# Editing a nanobody against a putative peroxiredoxin

The target, a putative peroxiredoxin: MNILIVVTSNPFSKDFDSVYKLSKALVGKADVTIFLSGNGTYWLSYDMTKQFLDIGVKIIYCAHSARQRGIEESIKSQNFISSSSYDMFRKISEFDKVINFN

The starting nanobody, numbered sequentially rather than by an antibody scheme: QVKLEESGGGLVQAGRSLRLSCAASEHTSDLYPMGWFRQAPGKERESVAVIAPSGGKPSYADSVKGRFTISRDNAKKTLYLQMNSLKPEDTAVYYCAAAKSDDITDISWGQGTQVTVSS

The two are predicted to dock like this:
């Protein structure tokens, strides 16, 4: 079972904790991918975001959104996968569930 | 909300062509992708063609490359799929989809148009 969580809110909203708790409950039962777009790309420069990698969550982000926000040079992990909303849109049917946090 | 309506489907002999149209209820920004997906009976919906934002190169499924062409007319708020050299395996319901923001969960889907390709 493939689950996509799309995040467009910044890491200092209450969504960060909510997404982590959700992801922790799902790992081991499903394959969890987070797509960071819009203001969600600020998660990439937040040290705590790496904890998602520790629990087996894949982190993908919109490179365009990151560039627009000037954060590309402060991305905290090489294991965050650069992509685009275009690529994720093209692949959207590969996910069984898509959950949005704004 | 963007409402999408597909047209141009039908029954067609193998080797022939069809052109699908997708009329949008309002202008969709070329900053966000639009595309065609299809679902054959008993199969999962699959990506067929996706038009990239702002002048980017379109993407196609391997099974349709060289035969299908996606295009967009922003003035008419219409997305097109030109389907040439149709094969029986192209038989499916074809869906238009449009993202309306960089939140890809906010996708508008059309109701679909049936394409049936006979031998």
């Amino acid at each position: 079972m493939n689950i996509l969580i799309v995040v467009t809110s910044n890491p200092f909203s209450k969504d960060f904790d909510s997404v982590y708790k959700l992801s922790k409950a799902l790992v081991g039962k499903a394959d969890v991918t987070i797509f960071l777009s819009g203001n969600g790309t600020y998660w990439l420069s937040y040290d705590m975001t790496k904890q998602f990698l520790d629990i087996g969550v894949k982190i993908i982000y919109c490179a365009h959104s990151a560039r627009q926000r000037g954060i590309e040079e402060s991305i905290k992990s090489q294991n965050f996968i650069s992509s685009s909303s275009y690529d994720m849109f093209r692949k959207i049917s590969e996910f069984d569930k898509v959950i949005n946090f704004n | 909300q963007v409402k999408l309506e597909e047209s141009g489907g039908g029954l067609v002999q193998a080797g022939r062509s069809l052109r699908l149209s997708c009329a949008a209820s309002e202008h969709t920004s070329d900053l966000y992708p639009m595309g065609w997906f299809r679902q054959a009976p008993g199969k999962e919906r699959e990506s067929v063609a996706v038009i990239a934002p702002s002048g980017g190169k379109p993407s196609y499924a391997d099974s349709v490359k060289g035969r299908f062409t996606i295009s967009r007319d922003n003035a008419k708020k219409t997305l097109y799929l030109q389907m040439n050299s149709l094969k029986p395996e192209d038989t499916a319901v074809y869906y238009c989809a449009a993202a309306k923001s960089d939140d890809i969960t906010d996708i508008s889907w059309g109701q679909g148009t049936q394409v049936t390709v006979s031998s």

Nothing was measured at the bench: all structures and effects on binding were predicted by a model.

## Trial 1: V50P

The predicted effect of V50P on binding, judged against the starting design, was neutral. In the binder's CDR2, V50 had rested against target Y86, F89 and R90. Proline kept those neighbours and added a backbone hydrogen bond to Y86, suggesting that either compact, nonpolar residue suited this spot. The starting sequence remained the working design.

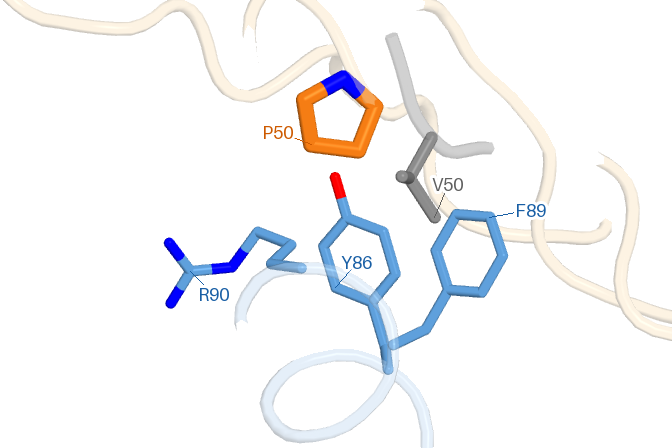
V50P beside target Y86, F89 and R90, with the old side chain in gray, the new one in orange and target residues in blue. These views use one predicted model apiece and draw its polar contacts as dashes; the description keeps to bonds found in a majority of the models.

## Trial 2: V50G+A52I+D102E+T105R

Predicted affinity for the V50G+A52I+D102E+T105R variant went down sharply. Beforehand, binder V50 and A52 had both met target Y86, while in CDR3, D102 had only grazed the target and T105 had lain against its strand residues V6, V98 and N100. The variant could not be placed reliably, so its contacts were unknown. Lost packing at position 50 or crowding by arginine were plausible causes, but neither was isolated. All four edits were discarded.

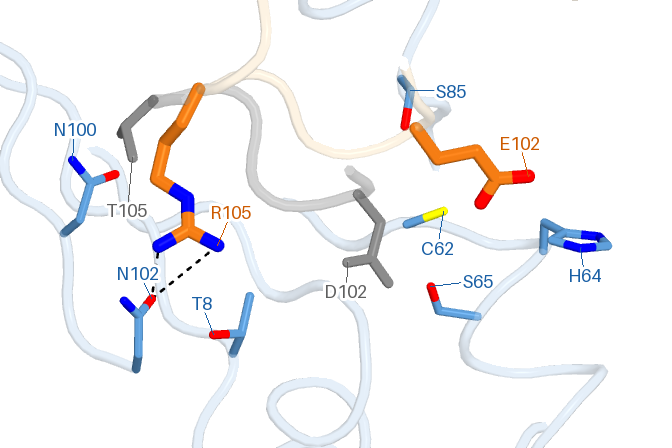
D102E and T105R with target T8, C62, H64, S65, S85, N100 and N102.

## Trial 3: T105A

With T105A, affinity for the target was expected to increase. The binder's threonine had touched target V6, V98 and N100, and alanine kept V6 and N100 while giving up V98. A lost contact did not by itself explain a gain. Perhaps a small side chain, without threonine's branch and hydroxyl, let CDR3 settle more easily against these strands. T105A entered the working design.

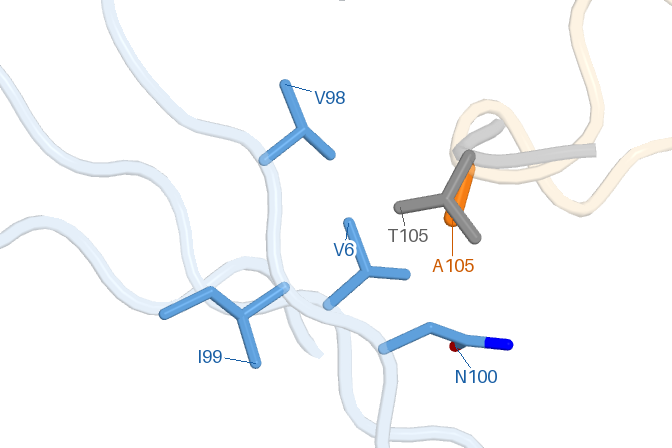
T105A with target V6, V98, I99 and N100.

## Trial 4: P53S

Given P53S, modelled binding stayed about level. Proline in the binder's CDR2 had leaned on target Y86, whereas serine found no lasting partner. That contact apparently contributed little, even though it involved a large aromatic ring. The working design kept P53.

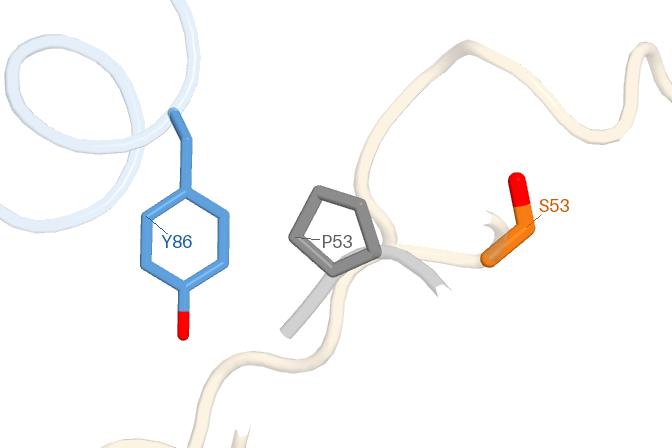
P53S near target Y86.

## Trial 5: P33G+V50L+I104V+A105V

The prediction for P33G+V50L+I104V+A105V was strongly unfavorable. Binder P33 and V50 had shared target F89, I104 had reached target F35, S85 and M88, and A105 had sat against target V6 and N100. No trustworthy arrangement of the new complex emerged. Even conservative swaps alter side-chain shape, and glycine loosens a backbone, but with all three CDRs changed, no single cause could be identified. The set was dropped.

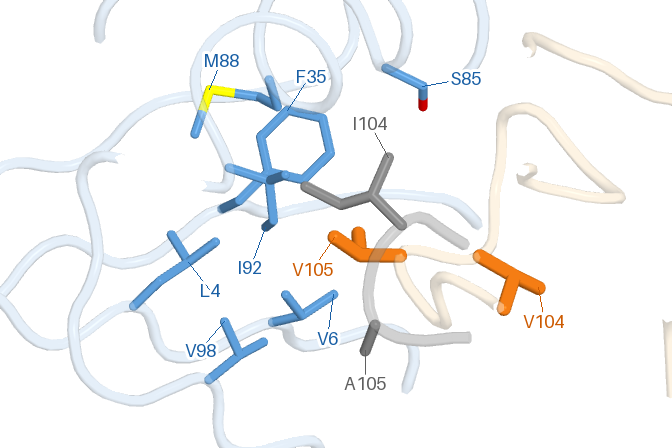
I104V and A105V, with the variant laid onto the earlier design's pose, near target L4, V6, F35, S85, M88, I92 and V98.

## Trial 6: P33Y+A52E+K57R+I104L

Judged against the working design, the computed effect of P33Y+A52E+K57R+I104L was a large improvement. In the binder's CDR1, P33 had touched only target F89. Tyrosine spread across target S85, Y86 and F89, hydrogen bonding to S85 and to the backbone of Y86. A ring tipped with a hydroxyl seemed well matched to this helix, which offered both aromatic surface and polar partners.

Binder E52 stayed against target Y86, as alanine had, and R57 made a backbone hydrogen bond to that residue where lysine had merely brushed it. Binder L104 kept target M88 but exchanged F35 and S85 for V6 and F89. Elsewhere, binder W109 gained target S93, while binder P53 and A105 lost their packing. The credit belonged to the combination, and all four edits were carried forward.

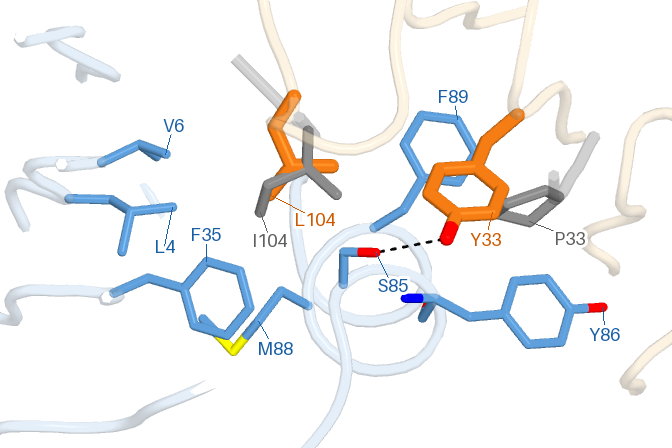
I104L and P33Y with target L4, V6, F35, S85, Y86, M88 and F89.

## Trial 7: V50Y+E52S+R57L+S59T

Predicted affinity for V50Y+E52S+R57L+S59T fell far below that of the new working design. Binder Y50 kept valine's neighbours and added a hydrogen bond to target R90. However, binder S52 and L57 largely let go of target Y86, and T59 hydrogen bonded to it without serine's packing. The bond from binder Y33 to target S85 also disappeared. The new bond probably could not offset a looser hold around Y86, and the edits were set aside.

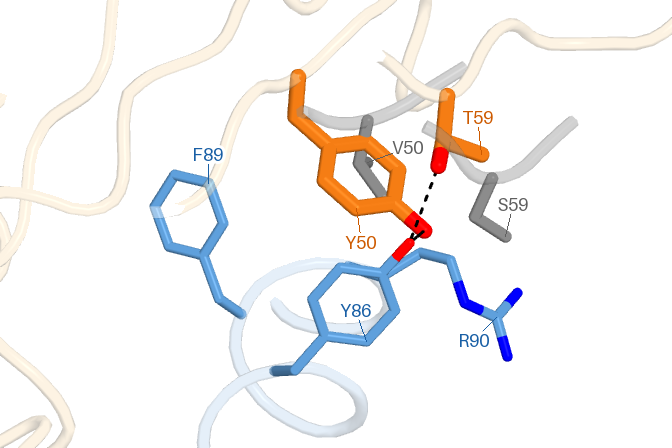
V50Y and S59T with target Y86, F89 and R90.

## Trial 8: L104W

With L104W, affinity was expected to decrease greatly. The binder's leucine had nestled among target V6, M88 and F89. Tryptophan kept V6 but otherwise turned to target L4, F35 and I92. Binder Y33 also lost its hydrogen bond to target S85, and binder S47 its packing against target R90. Although the patch was hydrophobic, the bulky indole seemed to fit only by disturbing other parts of the interface. L104 stayed.

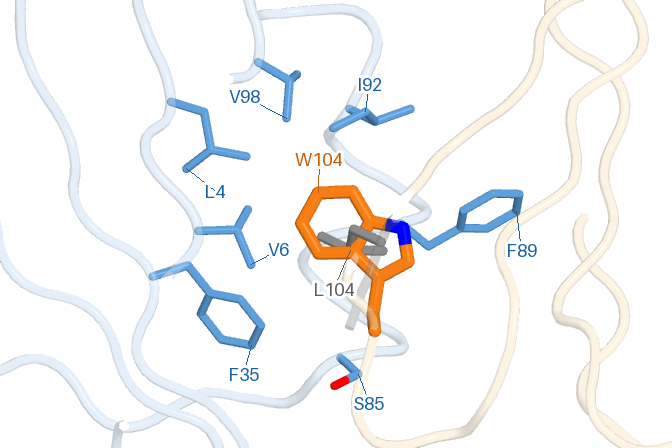
L104W among target L4, V6, F35, S85, F89, I92 and V98.

## Trial 9: Y33V+G56D+D103G+A105P

Given Y33V+G56D+D103G+A105P, modelled binding dropped steeply. Binder V33 still met target Y86 and F89 but lacked tyrosine's hydrogen bonds, and G103 gave up aspartate's hold on target T8 and N100. Binder position 56 had no stable contact before or after. New backbone hydrogen bonds, from binder P105 to target N100 and binder S101 to target S85, evidently did not compensate. The working design was unchanged.

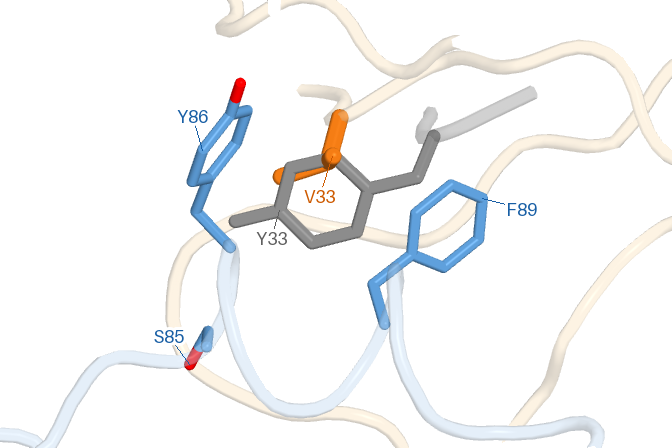
Y33V with target S85, Y86 and F89.

## Trial 10: D106N

D106N came out as unfavorable for predicted binding. Binder D106 had only skimmed target N100, and asparagine made no steady contact, so direct interactions explained little. Nearby, binder A105 gained packing on the target's strands, but binder Y33 and D102 lost their hydrogen bonds to target S85, and D103 left target T8. The aspartate may have helped to set the shape of CDR3, and it was retained.

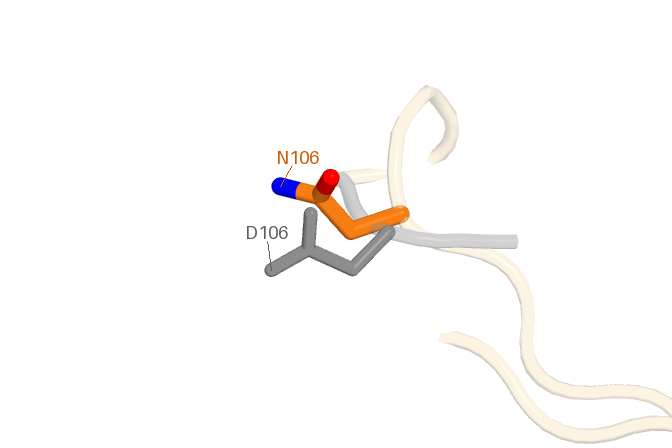
D106N, with no target residue close enough to be drawn.

## Trial 11: Y33V

The predicted effect of Y33V alone was a large reduction in binding relative to the working design. Valine preserved the binder's packing against target Y86 and F89, but lost target S85 and the hydrogen bond to the Y86 backbone. Binder Y32 picked up contact with S85 without rescuing the result. This edit isolated the importance of Y33, probably owing to its reach and its hydroxyl, and the tyrosine stayed.

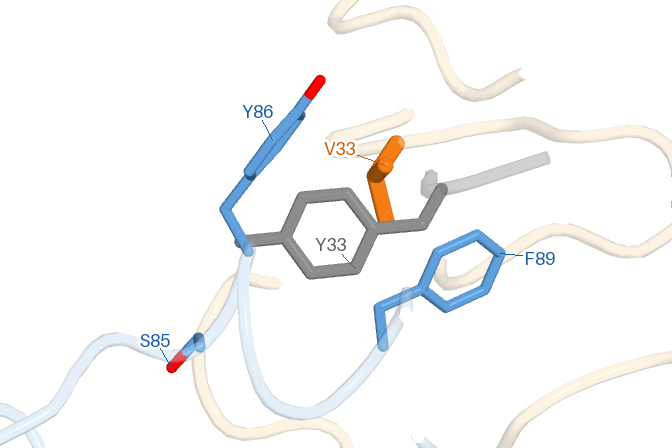
Y33V beside target S85, Y86 and F89.

## Trial 12: A97L

Computed affinity for the A97L variant went down markedly. At the base of the binder's CDR3, alanine had scarcely reached target F89. Leucine pressed against it, but binder F37 lost its own contact with that ring, binder S47 its packing on target R90, and binder S59 its backbone hydrogen bond to target Y86. The larger side chain likely acted as a wedge in an already fitted surface. It was not kept.

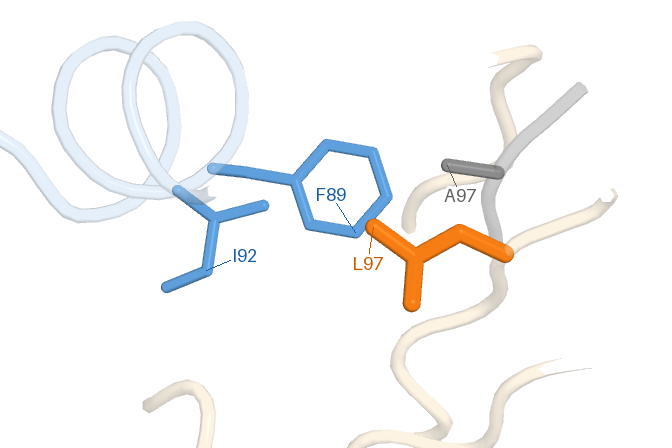
A97L with target F89 and I92.

## Trial 13: Y33V+E52L+P58K+D102E

With Y33V+E52L+P58K+D102E, affinity was predicted to decrease. Binder V33 retained only target F89, L52 still lay against target Y86, and position 58 remained peripheral. Binder E102 kept aspartate's backbone hydrogen bond to target S85 and added bonds to target S37 and S65, while binder V50 and R57 lost theirs to Y86. The decline was milder than with Y33V alone, hinting at compensation that could not be assigned to one edit. None was adopted.

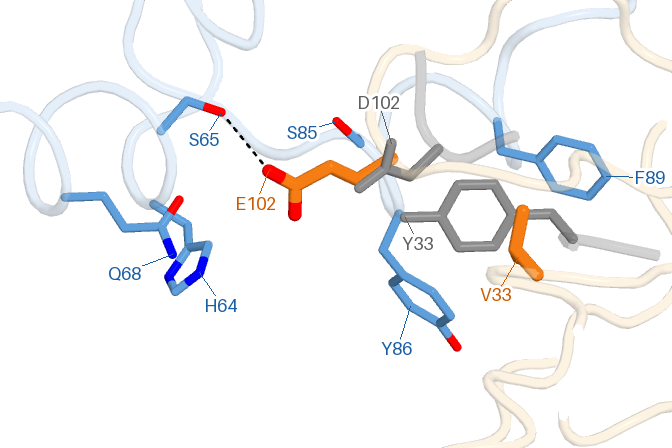
D102E and Y33V with target H64, S65, Q68, S85, Y86 and F89.

## Trial 14: Y33I+E52F+A99W+I107N

Given Y33I+E52F+A99W+I107N, computed binding dropped heavily. The replaced binder residues had all faced the target helix bearing Y86, F89 and I92. The variant docked differently: I33 met target F12 and Y42, F52 met target N10, N39 and Y42, W99 met target F12, and N107 had no regular partner. The edits together presumably spoiled the original fit, and they were rejected.

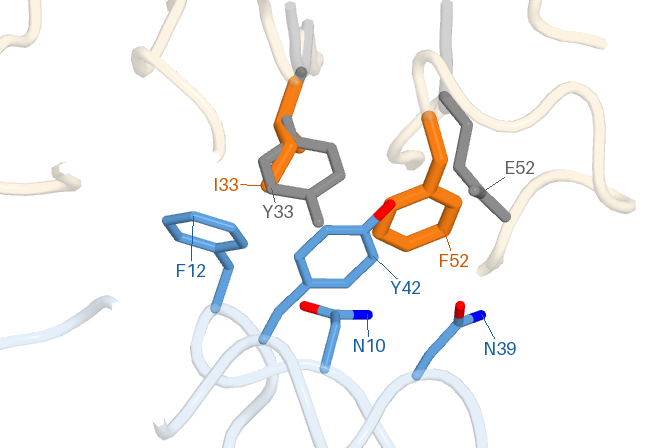
Y33I and E52F, with the old binder laid onto the new pose, near target N10, F12, N39 and Y42.

## Trial 15: E52V

The prediction for E52V was highly unfavorable. Valine touched target Y86, as glutamate had, so the visible changes lay elsewhere. Binder R57 lost its backbone hydrogen bond to Y86, and binder S47 and W109 lost packing on target R90 and S93 respectively, although binder S59 gained a bond to R90. Glutamate may have supported a CDR2 arrangement that the short, branched valine could not. E52 remained.

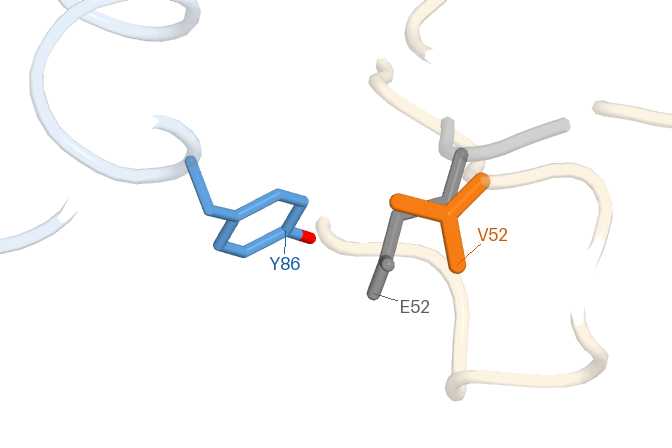
E52V beside target Y86.

## Trial 16: D103L

Against the working design, the modelled effect of D103L was a reduction in binding. Leucine maintained the binder's contact with target T8 but lost the backbone hydrogen bond to target N100, and binder S47 stopped packing against target R90. A side-chain swap can shift the main chain, and aspartate perhaps held this loop in a more suitable position. The edit was left out.

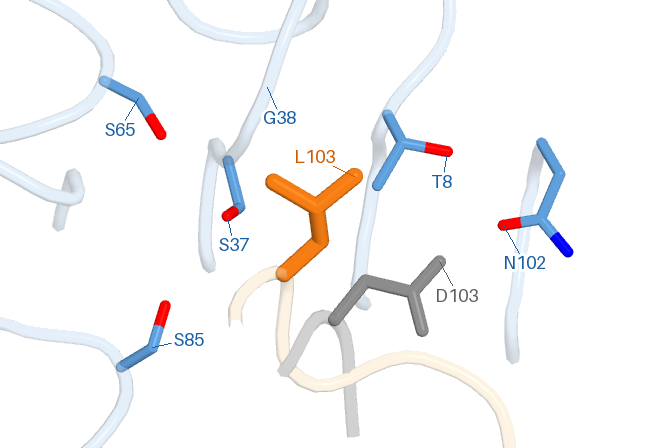
D103L with target T8, S37, G38, S65, S85 and N102.

## Trial 17: Y33G+R57K+D103G+D106T

Predicted affinity for Y33G+R57K+D103G+D106T went down a long way. Binder G33 and K57 lost their predecessors' hydrogen bonds to the target helix and only brushed it. Binder G103 no longer held target T8 or N100, and T106 lacked even aspartate's glancing contact. Stripping side chains and adding flexibility probably both hurt, though their shares could not be separated. The working design stood.

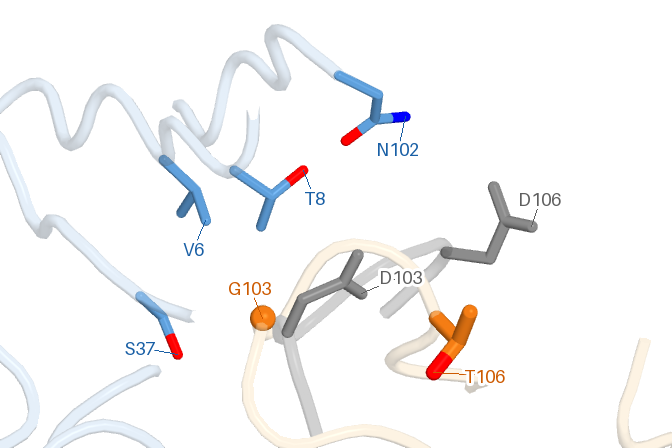
D103G and D106T with target V6, T8, S37 and N102.

## The design carrying P33Y+A52E+K57R+I104L+T105A

The best design overall came from trial 6 and included T105A from trial 3. It was predicted to bind far better than the starting nanobody, and its interface was modelled with confidence.

Its sequence: QVKLEESGGGLVQAGRSLRLSCAASEHTSDLYYMGWFRQAPGKERESVAVIEPSGGRPSYADSVKGRFTISRDNAKKTLYLQMNSLKPEDTAVYYCAAAKSDDLADISWGQGTQVTVSS

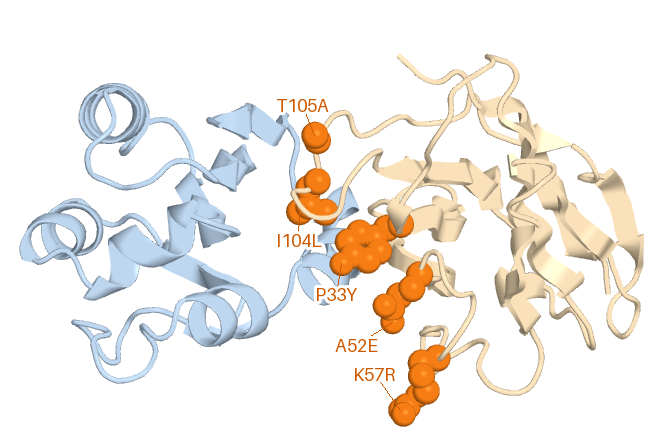
The whole final complex, with the target in pale blue, the binder in pale orange and side chains that differ from the start as orange spheres.

## What this target wanted from a binder

The predictions favored a close fit around the target helix from S85 to S93, especially Y86 and F89. On the binder, they preferred tyrosine at 33 for combined packing and hydrogen bonding, glutamate over valine at 52, and a compact valine or proline at 50. Binder R57 and S59 added backbone hydrogen bonds to target Y86, though neither was tested alone. Binder A99 and I107, with framework residues F37, R45, S47 and W109, covered the rest of the helix.

In the binder's CDR3, the predictions favored a medium-sized hydrophobic leucine at 104, bridging the target's strand and helix, with small alanines at 97 and 105 and aspartates at 103 and 106. They argued against extra bulk at 97 or 104, shortening Y33, and replacing those aspartates with the neutral residues tried. A new local contact generally did not pay when established ones were lost elsewhere.